# Substitutions in a nanobody directed at a DUF5615 family PIN-like protein

The target was a DUF5615 family PIN-like protein from Thermomicrobium sp. The site comprised two helical segments and the loop between them, and the binder was a 112-residue nanobody (VHH).

Target sequence: MQRTAGSPHVLAFLRDESAPKPLADWLERRGHRVVSLTELLPPGSPDDAVVAVAAREALIVLTCDQHFRDRQRHQHVAFLVLDIRPPQELIAIMERVVELIEAHSSWCQRNDHPFRATLTRNKYTVCR

Starting nanobody sequence: EVQLVESGGGLVQAGGSLRLSCVASGITLSTLANAWYRQPPGNERDWVATITRTNPAYADSVKGRFTVSRDNAKNTLYLQMNSLEPEDTATYYCWDSTAEIWGQGTLVTVSS

Co-folded model of the target and the binder:
């Protein structure tokens, strides 16, 4: 068992416009990495571009857009899909489950599995 | 003025090759991200390829046939297009993430 002293798992997200900025700011203040979509792709880029770039950059797509769950097109996509909610509600939900998300992401990395999950109706669900 | 200028388009037979160039002037090309998009006649602009600081990413339809690269010394982004098909007919545009601008496009026509 490898140990890295004082280094908790750091999440790395690619955020589209549907995931609110205050949530991204909250994640960054907690020490996680959040890349805005427009840093890597033009505005309005198709889902194919977003998924491909996220895969090459090892980023988890952070979005409220449910169609990112469509695995017939994107077999290797990593995602965290949220409900559309006021940003403060999303942050409150995230505060309750972020340690589960961090542990789940660490497990995915160790086992070479894409991170796939939803956070809807106050429920964190691991997706296949 | 700040601009990106694409060149290298033209008429080519199916199975042929073309190399597109995108020269930046008034700015240095981003070292963060650059992209190629294409707009087929009568259709919306489609993603082709993105190059970041790490590895490039490609649309499934061009994977294995197209290669994006960047030459920082020449301030130029390239798209090498091999095994061209009629479905590749489009106006090709380059994009720079830092300046958040597009080029004006270069037309590629692939005949049967």
């Amino acid at each position: 068992m490898q140990r890295t002293a004082g280094s908790p798992h750091v999440l790395a997200f690619l955020r589209d416009e549907s995931a609110p900025k205050p949530l991204a700011d909250w994640l960054e203040r907690r020490g996680h990495r959040v890349v805005s979509l427009t840093e890597l792709l033009p505005p309005g880029s198709p889902d194919d571009a977003v998924v491909a770039v996220a895969a090459r950059e090892a980023l988890i797509v952070l979005t409220c857009d449910q169609h990112f769950r469509d695995r017939q097109r994107h077999q290797h996509v990593a995602f965290l899909v949220l409900d559309i909610r006021p940003p403060q509600e999303l942050i409150a939900i995230m505060e309750r489950v972020v340690e589960l998300i961090e542990a789940h992401s660490s497990w995915c990395q160790r086992n070479d599995h894409p991170f796939r999950a939803t956070l809807t109706r106050n429920k964190y669900t691991v997706c296949r | 003025e700040v601009q990106l200028v694409e060149s290298g388009g033209g008429l080519v037979q199916a199975g042929g090759s073309l190399r597109l160039s995108c020269v930046a002037s008034g700015i240095t090309l981003s070292t963060l991200a650059n992209a190629w998009y294409r707009q087929p006649p009568g259709n919306e602009r489609d993603w082709v390829a993105t190059i970041t600081r790490t590895n490039p990413a490609y649309a499934d339809s061009v994977k294995g046939r197209f290669t994006v690269s960047r030459d920082n010394a020449k301030n130029t982004l390239y798209l090498q297009m091999n095994s061209l098909e009629p479905e590749d007919t489009a106006t090709y545009y380059c994009w720079d993430s830092t300046a958040e601008i597009w080029g004006q496009g270069t037309l590629v026509t692939v005949s049967s």

The site combined nonpolar target residues (L40, L41, P42, P46, A49, A52 and V53) with polar and charged ones (T38, E39, S45, D48, R56 and E57). Numbering is sequential along each chain and follows no antibody scheme. All structures and binding outcomes were computed, and none came from experiment. Each variant was made from, and compared with, the best design so far, called the reference. A substitution was carried forward only where stated.

## 1. N55W

Binder N55, in CDR2, rested against target R56 and was replaced by tryptophan. The substitution was predicted to leave affinity about the same. W55 still met R56, while binder A57 lost contact with target V53. The large ring apparently offered no net advantage.

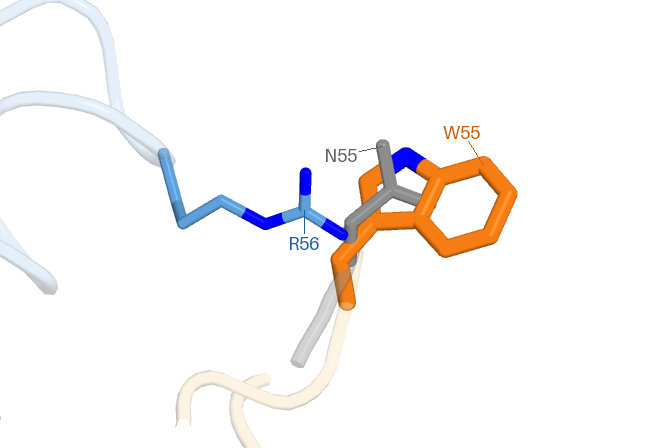
Binder N55W beside target R56, with the old side chain in gray, the new one in orange and the target in blue. The close-ups each come from a single predicted structure, whose polar contacts are dashed; the text counts only contacts that most of the models share.

## 2. N55Y

The same asparagine, next to target R56, was changed to tyrosine. Predicted binding under N55Y was preserved. As with tryptophan, the ring lay against R56 and binder A57 parted from target V53. Aromatic rings can stack on arginine, but neither yielded a gain here.

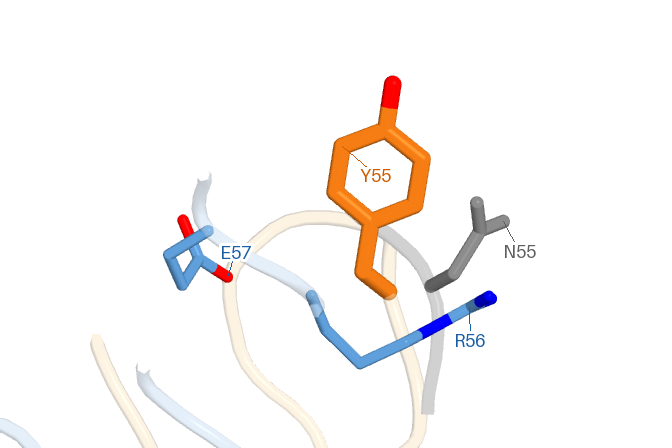
Binder N55Y with target R56 and E57.

## 3. W95M

Binder W95, in CDR3, contacted target L40, L41 and P42 and was exchanged for methionine. Modelling indicated severely impaired binding. No reliable placement of the nanobody emerged. A flexible, narrower side chain probably could not replace the broad indole surface on this nonpolar patch.

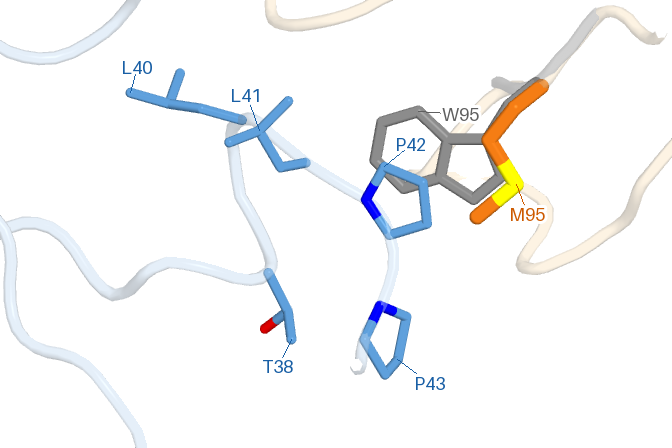
Binder W95M laid onto the reference pose, with target T38 and L40 to P43.

## 4. P56A

Binder P56, in CDR2, hydrogen-bonded through its backbone to target R56 and was changed to alanine. Against the reference, the variant's computed binding was judged better, and it became the new reference.

The backbone bond persisted. Binder N55 gained hydrogen bonds to target E57 and the backbone of target R56, as well as packing against E57, while binder T54 lost its bond to E57. Removing the proline ring may have relaxed the loop and let the neighbouring asparagine settle against the target helix.

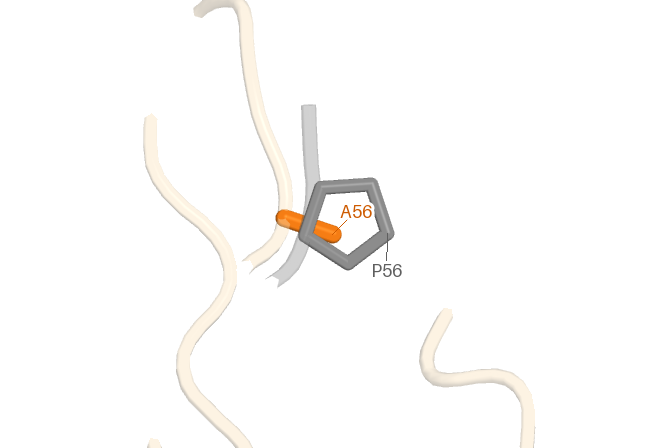
Binder P56A, with no target residue near enough to be drawn.

## 5. W95F

In the P56A reference, phenylalanine replaced binder W95, which covered target L40, L41 and P42. The substitution was predicted to compromise affinity greatly. The nanobody adopted a different pose, with F95 against target L100 and A103. Aromatic character alone seemed insufficient to hold the original arrangement.

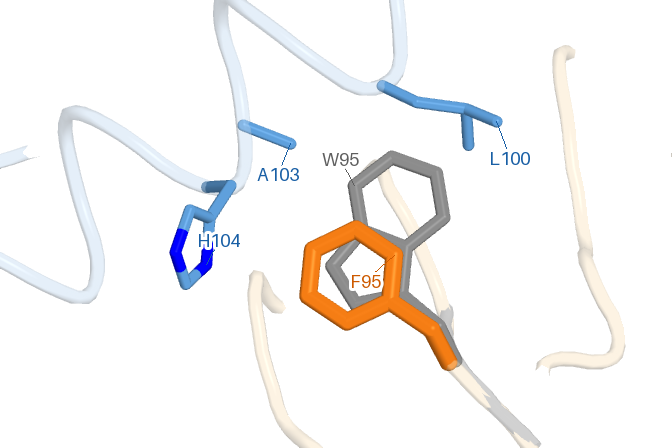
Binder W95F with target L100, A103 and H104, the old binder laid onto the new pose.

## 6. A33R

Binder A33, in CDR1, lay against target L40 and was replaced by arginine. Modelled binding under A33R was strongly impaired. The complex was too uncertain to assign contacts, but a long, charged side chain was probably ill suited to a place where a methyl group had met leucine.

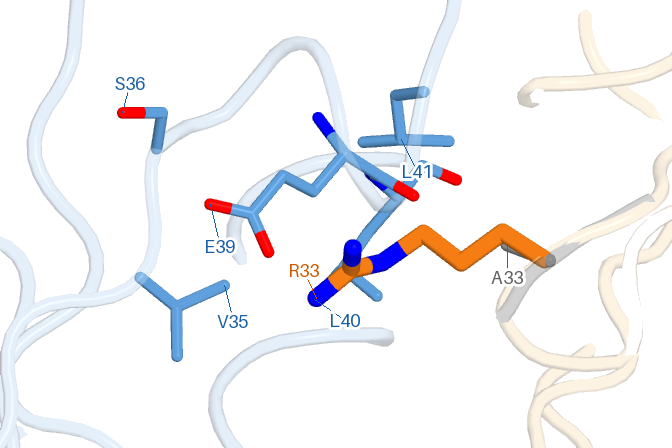
Binder A33R laid onto the reference pose, with target V35, S36, E39, L40 and L41.

## 7. N55A

Binder N55, now packed against and hydrogen-bonded to target R56 and E57, was shortened to alanine. The prediction was essentially unaltered binding. A55 kept only the packing against R56, and binder T54 regained its bond to target E57. That exchange may have offset the lost asparagine bonds.

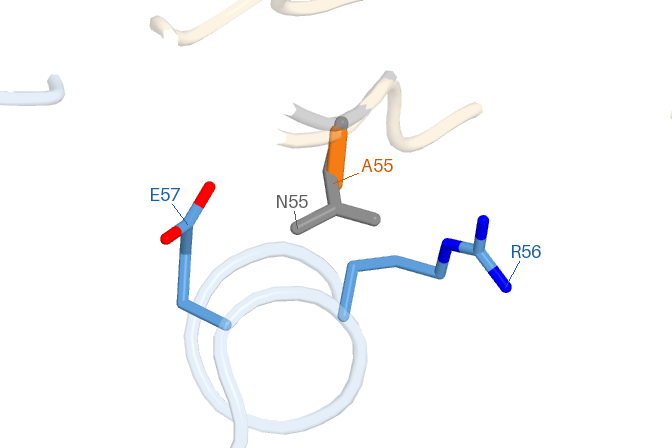
Binder N55A with target R56 and E57.

## 8. T50M

Binder T50, in CDR2, touched target L41 and V53 and was changed to methionine. The variant's predicted binding was judged far worse than that of the reference. No dependable pose was found. Although methionine suits nonpolar partners, its length may have exceeded the available space.

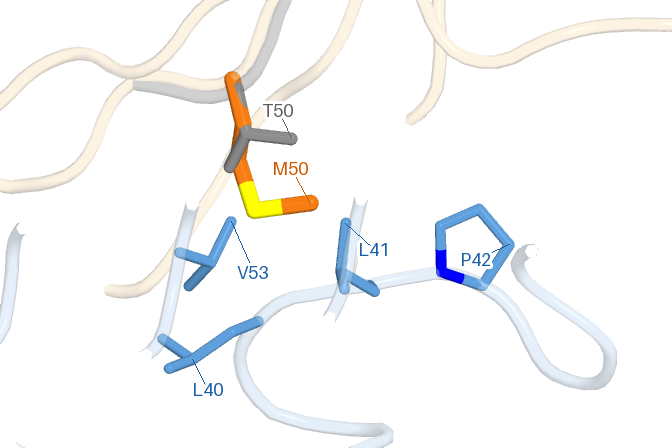
Binder T50M laid onto the reference pose, with target L40, L41, P42 and V53.

## 9. N55Y

Tyrosine again replaced binder N55, this time in the P56A background, where the asparagine bonded to target R56 and E57. The substitution was predicted to weaken affinity sharply, and the binding geometry became uncertain.

The same change had been neutral in variant 2, and lost hydrogen bonds alone were an unlikely cause because alanine was tolerated. The loop carrying P56A may have left less room for a ring at position 55.

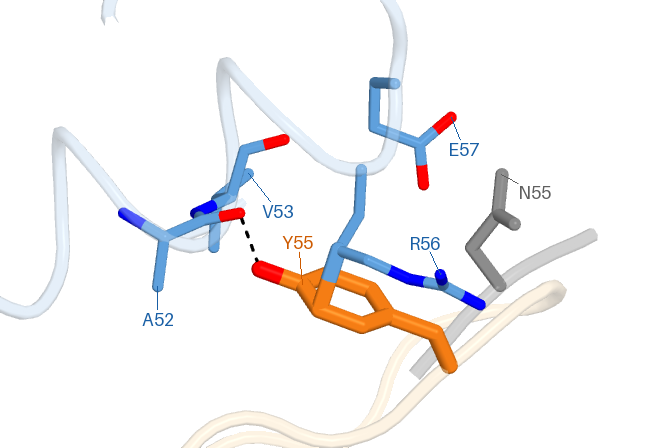
Binder N55Y with target A52, V53, R56 and E57.

## 10. T50I

Binder T50, against target L41 and V53, was exchanged for isoleucine. Computed binding under T50I was greatly reduced, with no well-defined complex. Isoleucine retains threonine's branching but is larger and lacks its hydroxyl. Together with T50M, this suggested a size limit or a need for the hydroxyl, without distinguishing the two.

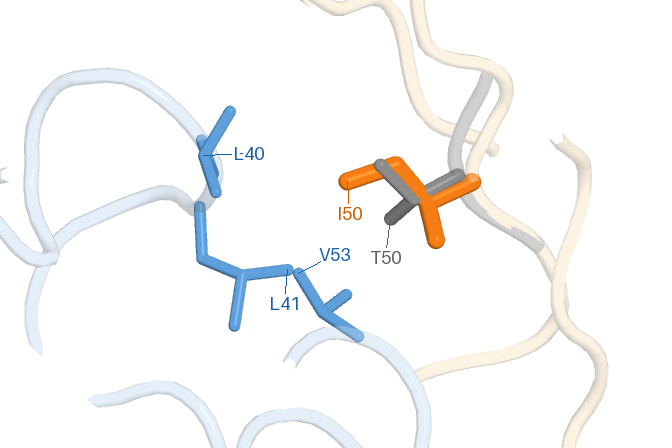
Binder T50I with target L40, L41 and V53.

## 11. A33F

Phenylalanine replaced binder A33, which contacted target L40. Modelling returned much poorer binding, and the nanobody could not be placed with confidence. Because a nonpolar ring fared badly just as arginine had, bulk was a more likely shared cause than charge.

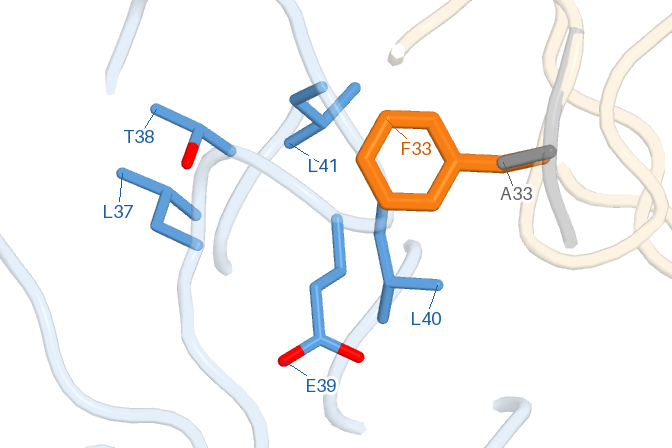
Binder A33F laid onto the reference pose, with target L37 to L41.

## 12. A57V

Binder A57, in CDR2, sat against target A52, V53 and R56 and was enlarged to valine. Compared with the reference, the variant was predicted to bind better. A57V was carried forward alongside P56A.

V57 met the same target residues. Elsewhere, binder N55 lost its packing against target E57, and binder A56 lost its backbone bond to target R56. The added methyl groups probably filled the space against the helix more closely, outweighing those losses.

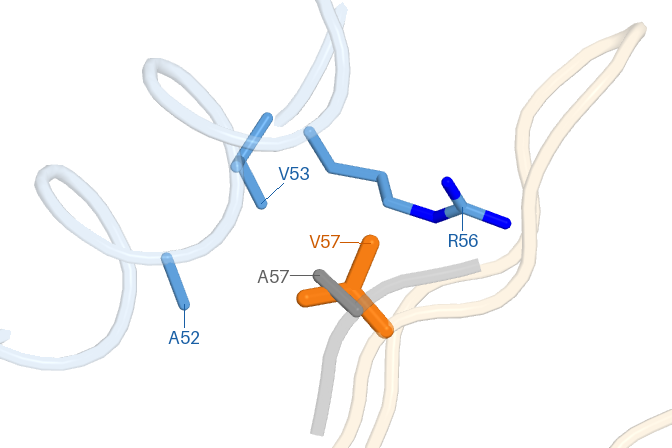
Binder A57V with target A52, V53 and R56.

## 13. V57F

The newly introduced binder V57, contacting target A52, V53 and R56, was changed to phenylalanine. The substitution was predicted to compromise affinity severely. No trustworthy pose remained, suggesting that a space able to accept valine could not accommodate an aromatic ring.

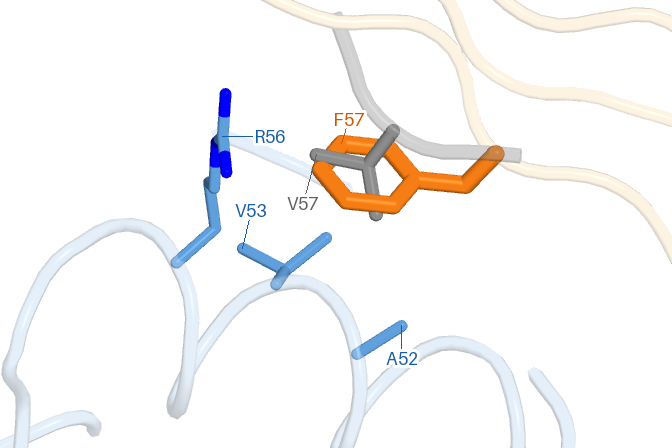
Binder V57F with target A52, V53 and R56.

## 14. V57R

Binder V57 was next replaced by arginine, at the same contact with target A52, V53 and R56. Expected binding under V57R was heavily impaired, and the pose was unresolved. Excess size could explain both this result and V57F, and repulsion from target R56 may have added to the cost.

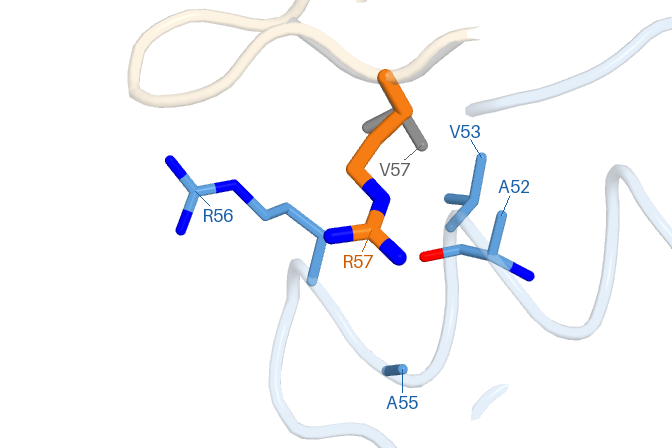
Binder V57R laid onto the reference pose, with target A52, V53, A55 and R56.

## 15. E100Y

Binder E100, in CDR3, only grazed target T38 and was changed to tyrosine. The calculation gave far weaker binding and no convincing complex. The marginal original contact did not explain so large an effect. A role for the charge or for CDR3 conformation remained possible.

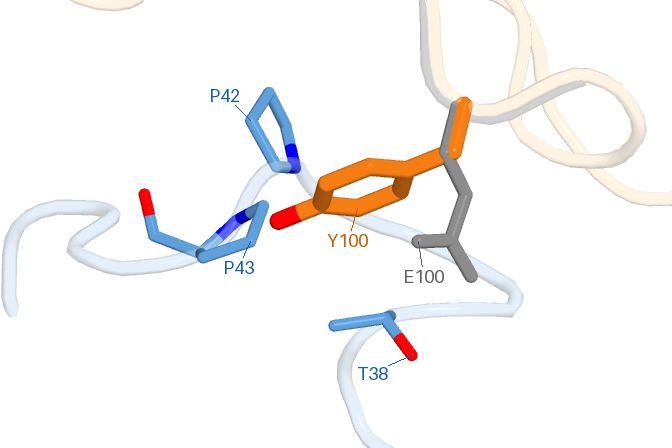
Binder E100Y laid onto the reference pose, with target T38, P42 and P43.

## 16. W95I

Isoleucine replaced binder W95 at its contact with target L40, L41 and P42. Set against the reference, the variant's modelled binding was judged much worse. Its position on the target was uncertain. A compact, branched side chain presumably could not span the patch that tryptophan had covered.

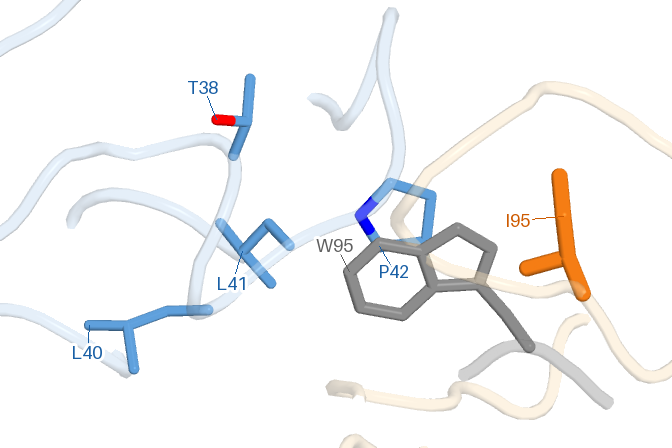
Binder W95I with target T38, L40, L41 and P42.

## 17. L32V

Binder L32, in CDR1, made only glancing contact with target E39 in the reference and was shortened to valine. The substitution was predicted to spare affinity. V32 lightly brushed target E39 and L40, consistent with a peripheral position that contributed little.

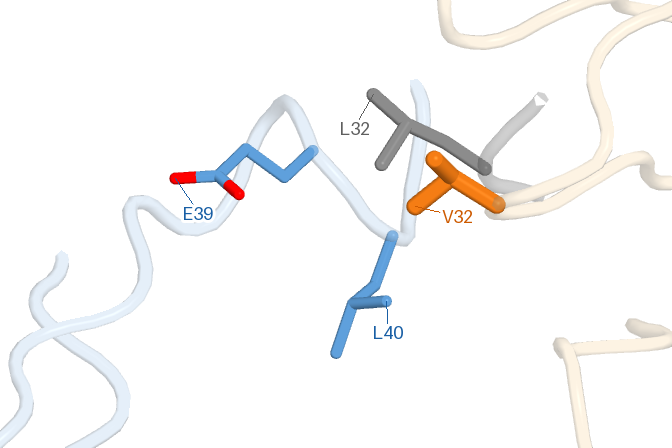
Binder L32V with target E39 and L40.

## 18. L32R

Binder L32, just within reach of target E39, was changed to arginine. Predicted binding under L32R was about the same. R32 packed against E39 and formed a salt bridge with it. At the interface edge, the cost of desolvating the charges and ordering a long side chain may have cancelled the attraction.

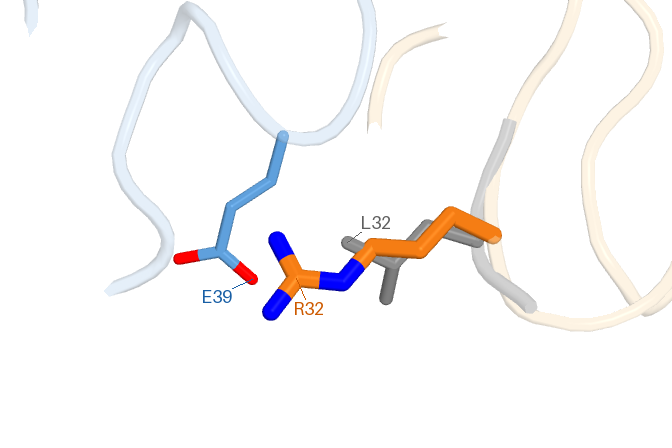
Binder L32R with target E39.

## 19. W95L

Binder W95, lying across target L40, L41 and P42, was replaced by leucine. Modelling pointed to a large loss of binding, with no settled pose. As with methionine, phenylalanine and isoleucine, hydrophobicity apparently could not make up for the size and shape of the indole.

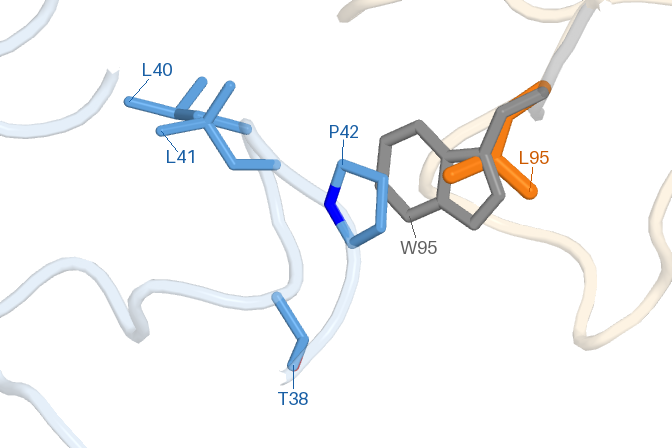
Binder W95L laid onto the reference pose, with target T38, L40, L41 and P42.

## The resulting design

The best design carried P56A and A57V, both in CDR2. Its predicted binding was far better than that of the starting nanobody, although the interface was modelled with only moderate confidence.

Final nanobody sequence: EVQLVESGGGLVQAGGSLRLSCVASGITLSTLANAWYRQPPGNERDWVATITRTNAVYADSVKGRFTVSRDNAKNTLYLQMNSLEPEDTATYYCWDSTAEIWGQGTLVTVSS

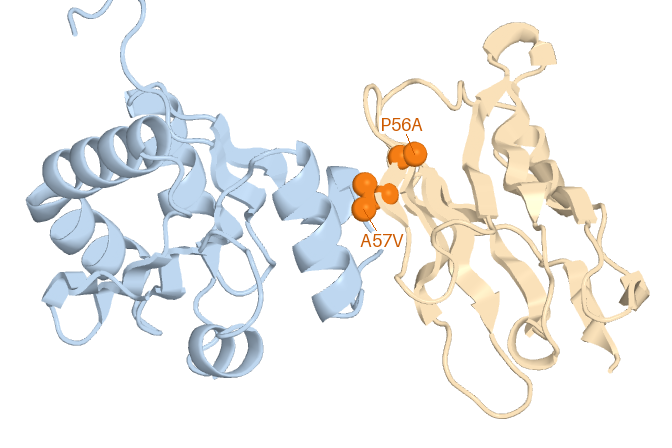
The final complex, with the target in pale blue, the binder in pale orange and the side chains changed by P56A and A57V as orange spheres.

## What the predictions favored

The predictions favored a binder that covered the target's nonpolar surface with closely fitted side chains. They called for tryptophan at binder position 95 over target L40, L41 and P42, a small residue such as alanine at binder 33 against target L40, and threonine at binder 50 against target L41 and V53. Valine was the best residue tried at binder 57, facing target A52, V53 and R56, and alanine was preferred to proline at binder 56.

Other contacts in the final model were not tested by substitution. In the binder framework, Y37 and W102 met target P42, Y37 hydrogen-bonded to target S45, and W47 covered target P46, D48, A49 and A52. Binder T52 bonded to target E57, and binder S97 to the backbone of target E39.

Binder position 32 accepted valine or arginine, and position 55 accepted alanine, so gaining a salt bridge or giving up hydrogen bonds did not necessarily change predicted binding. The changes to avoid in the binder were smaller hydrophobic residues at 95, larger side chains at 33 or 50, residues as bulky as phenylalanine or arginine at 57, tyrosine at 100, and tyrosine at 55 once P56A was present.